Q: The target is an FHA domain-containing protein from Myxococcales: MSAVETLIPAAFRLGRQTFISHHSGYHLLKPPATVEEQGLGYQTLQVADMAELPESHIVPSGRCWQATKVMKRPGNPYPDRISIGRATNCDIVLRFAVVSKLHAHLSLRADGRLTLIDHGSANGTWHDGRRLVPGEPAAIGPGDALSFGGVRCELIDGAGLYDLVSGNRSRH

The starting binder is a nanobody, numbered sequentially: QVQLVESGGGLVQVGGSLRLSCVVSGSTLSGKYIGWYRQAPGKRREMVADISDGGSANYAGSVKGRFTISRDNAKKTSYLQMNNVKPEDTGVYYCRLGIVGYYWGQGTQVTVSS

A: All structures and changes in binding here are predictions, not measurements.

Q: Imagine G55H and Y102Q in the binder. G55 grazes target E36, while Y102, in CDR3, lies against target P142, G143, I156, D157 and G160 and hydrogen-bonds to D157. How would affinity compare?

A: Predicted affinity is far lower, with no reliable binding pose. Losing the tyrosine's broad ring is a plausible cause, though G55H may contribute. The start remains the running best.

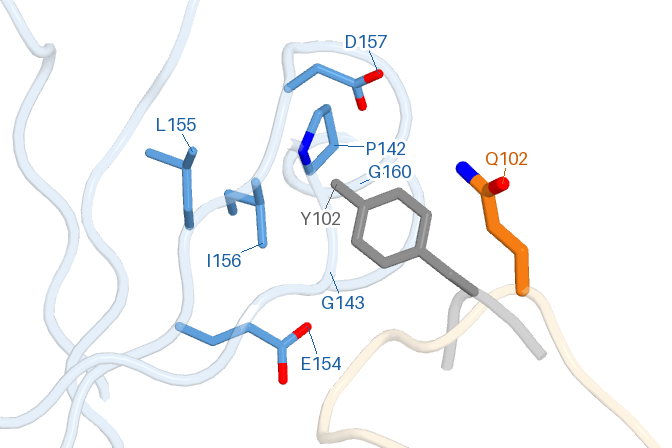
Y102Q near target P142, I156 and D157, with the old side chain gray, the new one orange and target residues blue. Throughout, dashed lines are the polar contacts of just the one model drawn; the description keeps to bonds found in a majority of the models.

Q: Is S56T with R96F an improvement or a regression? S56 brushes target T34, V35 and E36, and R96 has no lasting target contact.

A: A large predicted regression, so both edits are dropped. The variant finds no clear placement, which such sparse contacts don't explain.

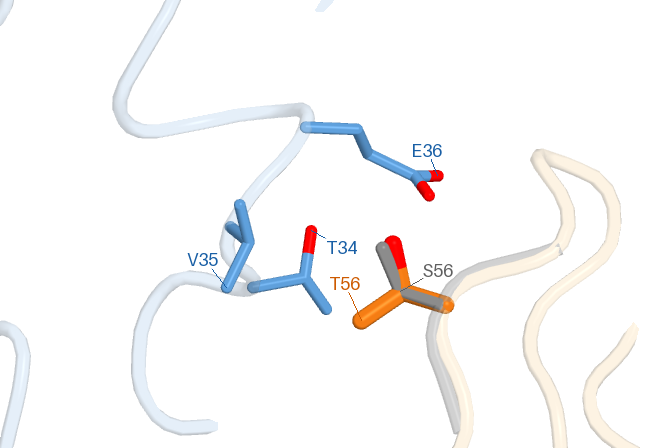
S56T laid onto the earlier pose, beside target T34, V35 and E36.

Q: What would you anticipate from S30D and G54D? S30, in CDR1, skims target D128 and G129; G54, in CDR2, just reaches target E36 and R152.

A: A predicted improvement, making this the running best. D30 stays peripheral, but D54 forms a salt bridge with target R152, hydrogen-bonds to T34 and rests against T34 and E36. Those gains probably outweigh the like charge of E36, although neither edit is tested alone.

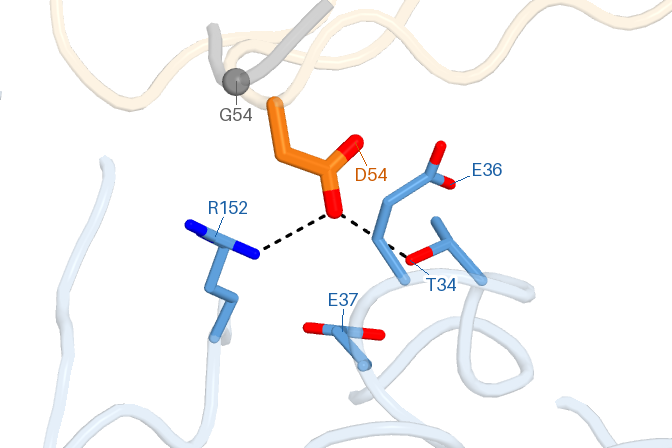
G54D with target T34, E36, E37 and R152.

Q: Would S52R and I99L compromise the binder's hold? S52 lightly touches target T34. I99 sits against target L29, P31, W65 and E154, and its backbone hydrogen-bonds to E154.

A: Unlikely; the hold is predicted to tighten, and both edits carry forward. L99 keeps the same contacts. R52 reaches target T34, E37 and R152, forming a salt bridge with E37, while binder D54 loses its contact with T34. The arginine's reach may help despite the like charge of R152, or leucine may fit the largely hydrophobic patch better.

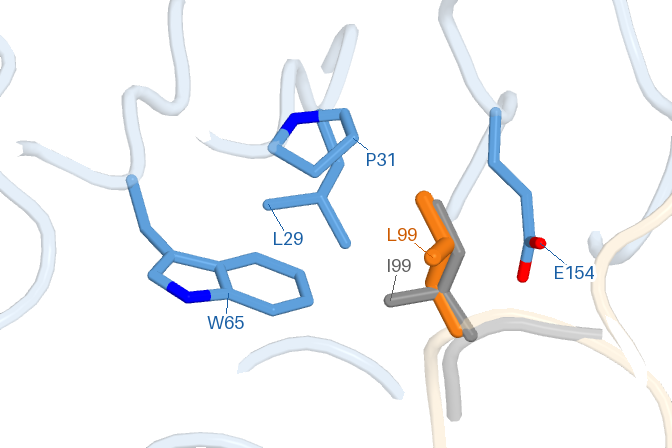
I99L with target L29, P31, W65 and E154.

Q: How do D50N and D54L compare with the running best? D50 makes no consistent target contact, and D54 now lies near the negative charge of target E36.

A: The variant is expected to underperform badly and is set aside. No convincing pose emerges, despite the removal of a possible repulsion. Leucine may suit this polar surface poorly, or the binder may need the lost negative charges.

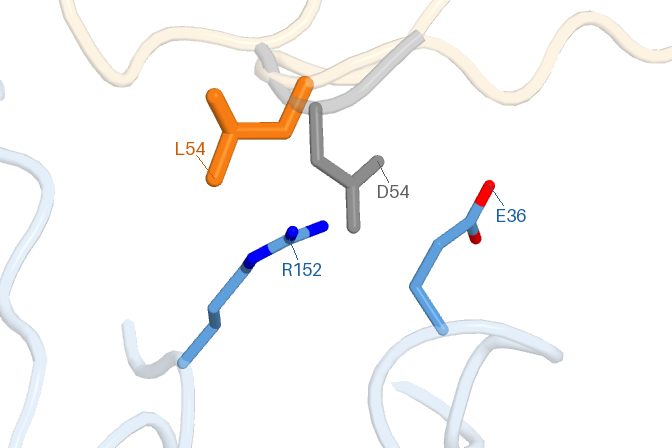
D54L near target E36 and R152.

Q: Suppose the only edits are D30G and Y102P. D30 grazes target D128 and G129; Y102 covers the patch around target P142 and I156 and hydrogen-bonds to D157. What happens to affinity?

A: It is predicted to be lower, so the running best stands. The pose shifts: P102 touches only target P142, G30 makes a backbone hydrogen bond with target G129, and binder Y33 leaves target P31. Binder K32, D53 and R96 gain salt bridges to target D144, R152 and D163 respectively, which apparently cannot make up for the lost contacts.

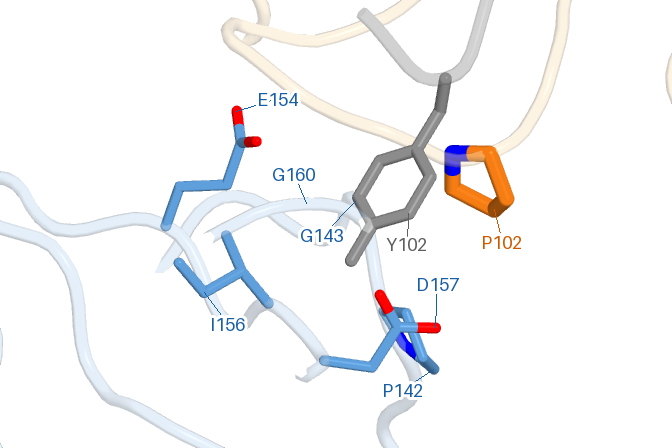
Y102P with target P142, G143, I156 and D157.

Q: Do G31L and G98D amount to an improvement or a regression? G31 brushes target G129 and A145, and G98 brushes target E154.

A: A severe predicted regression, with no dependable pose, and neither is kept. These glycines may leave little room for side chains, and D98 would bring a negative charge toward E154.

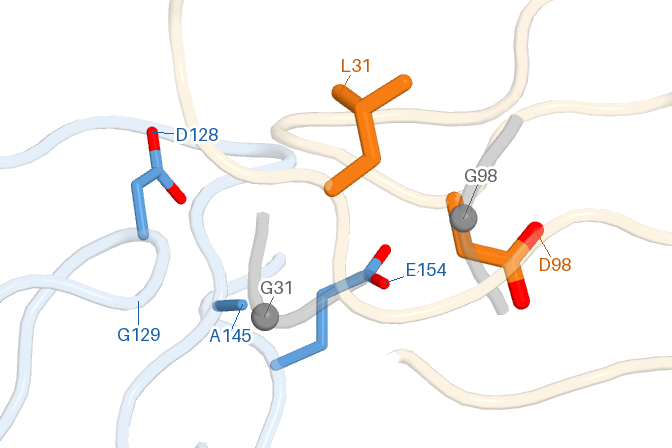
G31L and G98D laid onto the earlier pose, near target D128, G129, A145 and E154.

Q: What would you expect from pairing G98D with L99M? G98 is at the edge of target E154, while L99 contacts target L29, P31, W65 and E154.

A: A steep decline in predicted binding, leaving the running best unchanged. Again no pose is well defined. G98D is common to both variants, which suggests repulsion from E154 without clearing its partner edits.

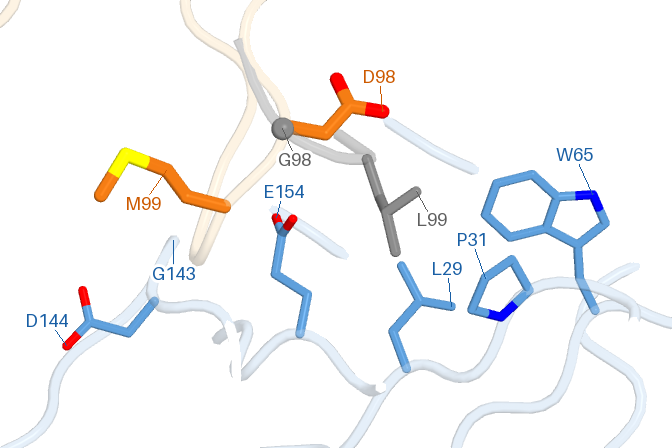
L99M and G98D laid onto the earlier pose, near target L29, P31, W65 and E154.

Q: Would K32E with S56T weaken the hold? K32 forms a salt bridge with target D128, and S56 skims target T34 and E36.

A: Yes, the modelled hold is far weaker, and the variant is discarded. Its placement is unresolved, but the charge reversal probably turns attraction to D128 into repulsion. S56T also appears in an earlier losing variant, so it may share the blame.

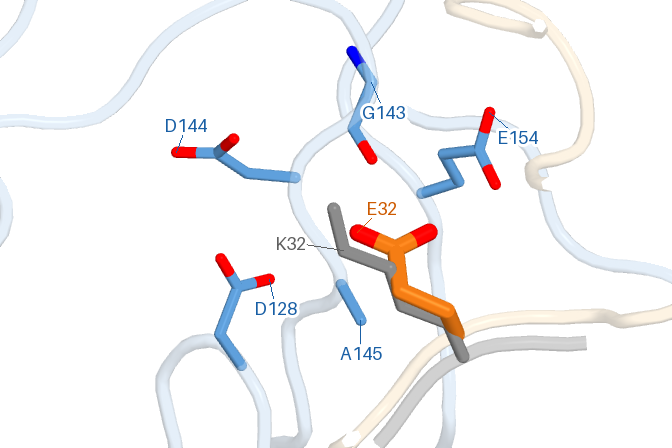
K32E laid onto the earlier pose, near target D128, D144 and A145.

Q: How do you rate R52S with L99P? R52 touches target T34 and R152 and pairs with the charge of E37. L99 occupies the patch at target W65 and hydrogen-bonds to E154 through its backbone.

A: It is predicted to fall far short of the running best, which stays. No credible pose forms. Proline has no backbone NH to donate to E154, and serine gives up the arginine's reach; either could matter.

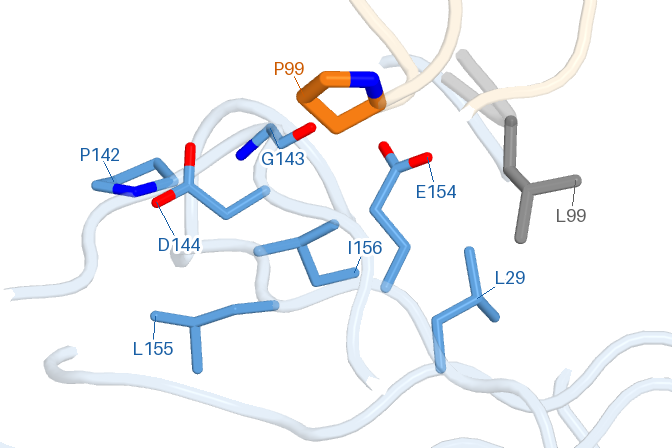
L99P laid onto the earlier pose, near target L29, E154 and I156.

Q: Picture L99N with Y102N, replacing the leucine against target L29, P31 and W65 and the tyrosine against target P142, I156 and D157. How would affinity compare?

A: Computed affinity is much lower, so neither edit stays. The binder has no settled position, plausibly because small, polar asparagines cannot cover the surfaces that leucine and tyrosine bury.

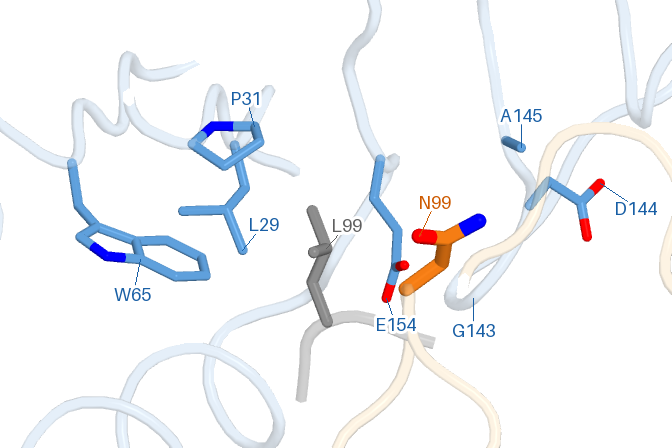
L99N laid onto the earlier pose, near target L29, P31, W65 and E154.

Q: Is L99R with V100P a step forward or back? L99 nestles against target L29, P31, W65 and E154, and V100 against target I156 and G160.

A: A long step back in predicted binding, and it is not carried forward. No trustworthy pose appears. Even with E154 nearby, arginine may be costly to bury in that patch, and proline may distort CDR3.

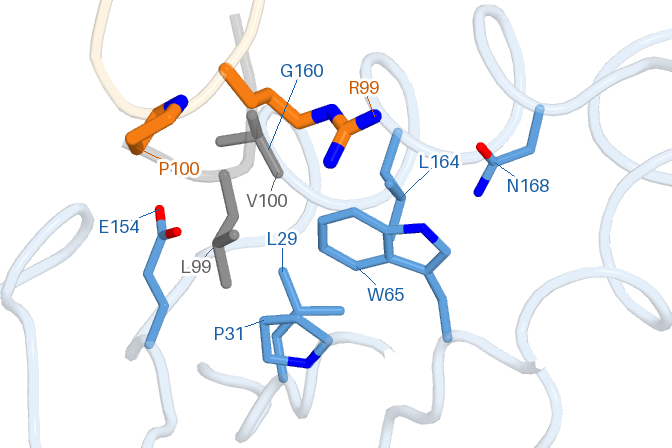
L99R and V100P with target L29, W65, E154, G160 and L164.

Q: What outcome would you anticipate for Y33E and N58F? Y33 leans on target P31, while N58 has no regular target partner.

A: An improvement is predicted, and this becomes the running best. E33 and binder D50 both form salt bridges with target R169, and F58 lies against target T34. Binder K32 gains contact with target A145, while R52 gains target P31 and loses its bridge to E37. Acids around R169 and added packing on T34 could each account for the gain.

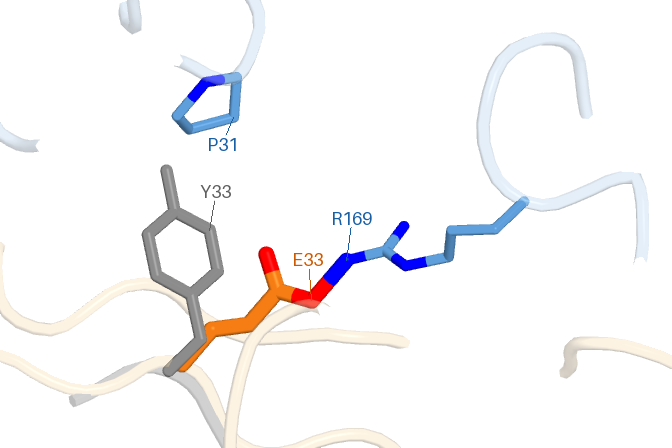
Y33E with target P31 and R169.

Q: Would D30Y and V100W loosen the binder's grip? D30 only grazes target D128 and G129, and V100 rests on target I156 and G160.

A: Yes, the predicted grip is far poorer, so both are rejected. The pose is uncertain. Tryptophan may be too bulky for the valine's place against the target helix at G160, though the added tyrosine could also interfere.

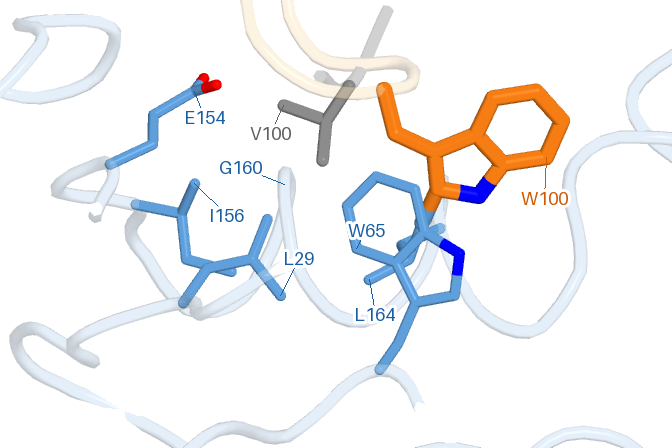
V100W with target W65, I156, G160 and L164.

Q: How do D54L and L99P fare against the running best? D54 now hydrogen-bonds to target T34, touches E36 and forms a salt bridge with R152. L99 holds the patch at target W65, with backbone hydrogen bonds to E154 and R169.

A: The variant is predicted to underperform heavily and is dropped. It lacks a reliable pose, like the earlier variants containing either edit. Leucine cannot make the aspartate's polar bonds, and proline probably disrupts the backbone bonding.

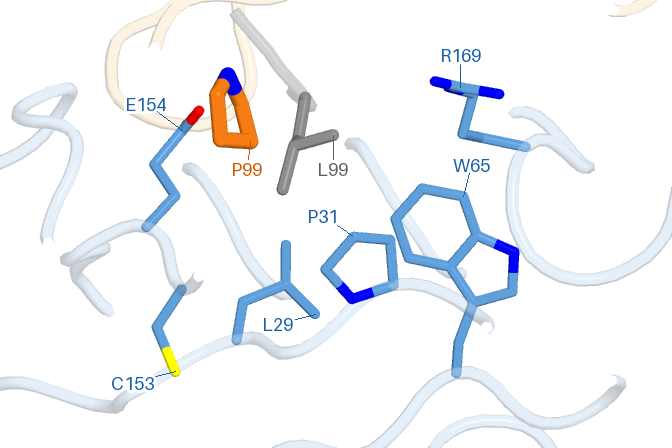
L99P laid onto the earlier pose, near target L29, W65, E154 and R169.

Q: Which design is best overall?

A: The one carrying S30D, Y33E, S52R, G54D, N58F and I99L, which has a confidently modelled interface and is predicted to bind far better than the start: QVQLVESGGGLVQVGGSLRLSCVVSGSTLDGKEIGWYRQAPGKRREMVADIRDDGSAFYAGSVKGRFTISRDNAKKTSYLQMNNVKPEDTGVYYCRLGLVGYYWGQGTQVTVSS

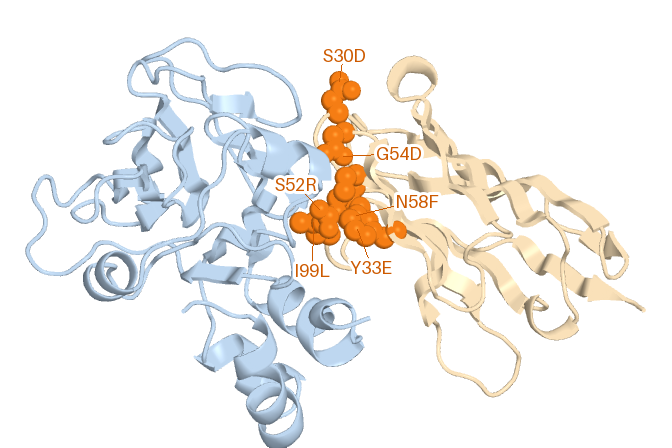
The final complex, with the target pale blue, the binder pale orange and side chains that differ from the start as orange spheres.

Q: What does this target want from a binder?

A: Since the edits come in pairs, single-position preferences are inferences. In CDR3, the predictions favor a branched hydrophobic residue such as L99 against target L29, P31 and W65, with its backbone free to bond to E154. They also favor compact V100 against target I156 and G160, and Y102 spanning the P142 patch and hydrogen-bonding to D157.

Around that core, they favor complementary charges: binder K32 with target D128, D54 with target R152, and E33 and D50 with target R169. Binder R52 and F58 add packing at target T34.

They disfavor proline at binder positions 99, 100 and 102, polar or charged residues at 99, smaller polar residues at 102, great bulk at 100, an acid at 32 or 98, and leucine at 54.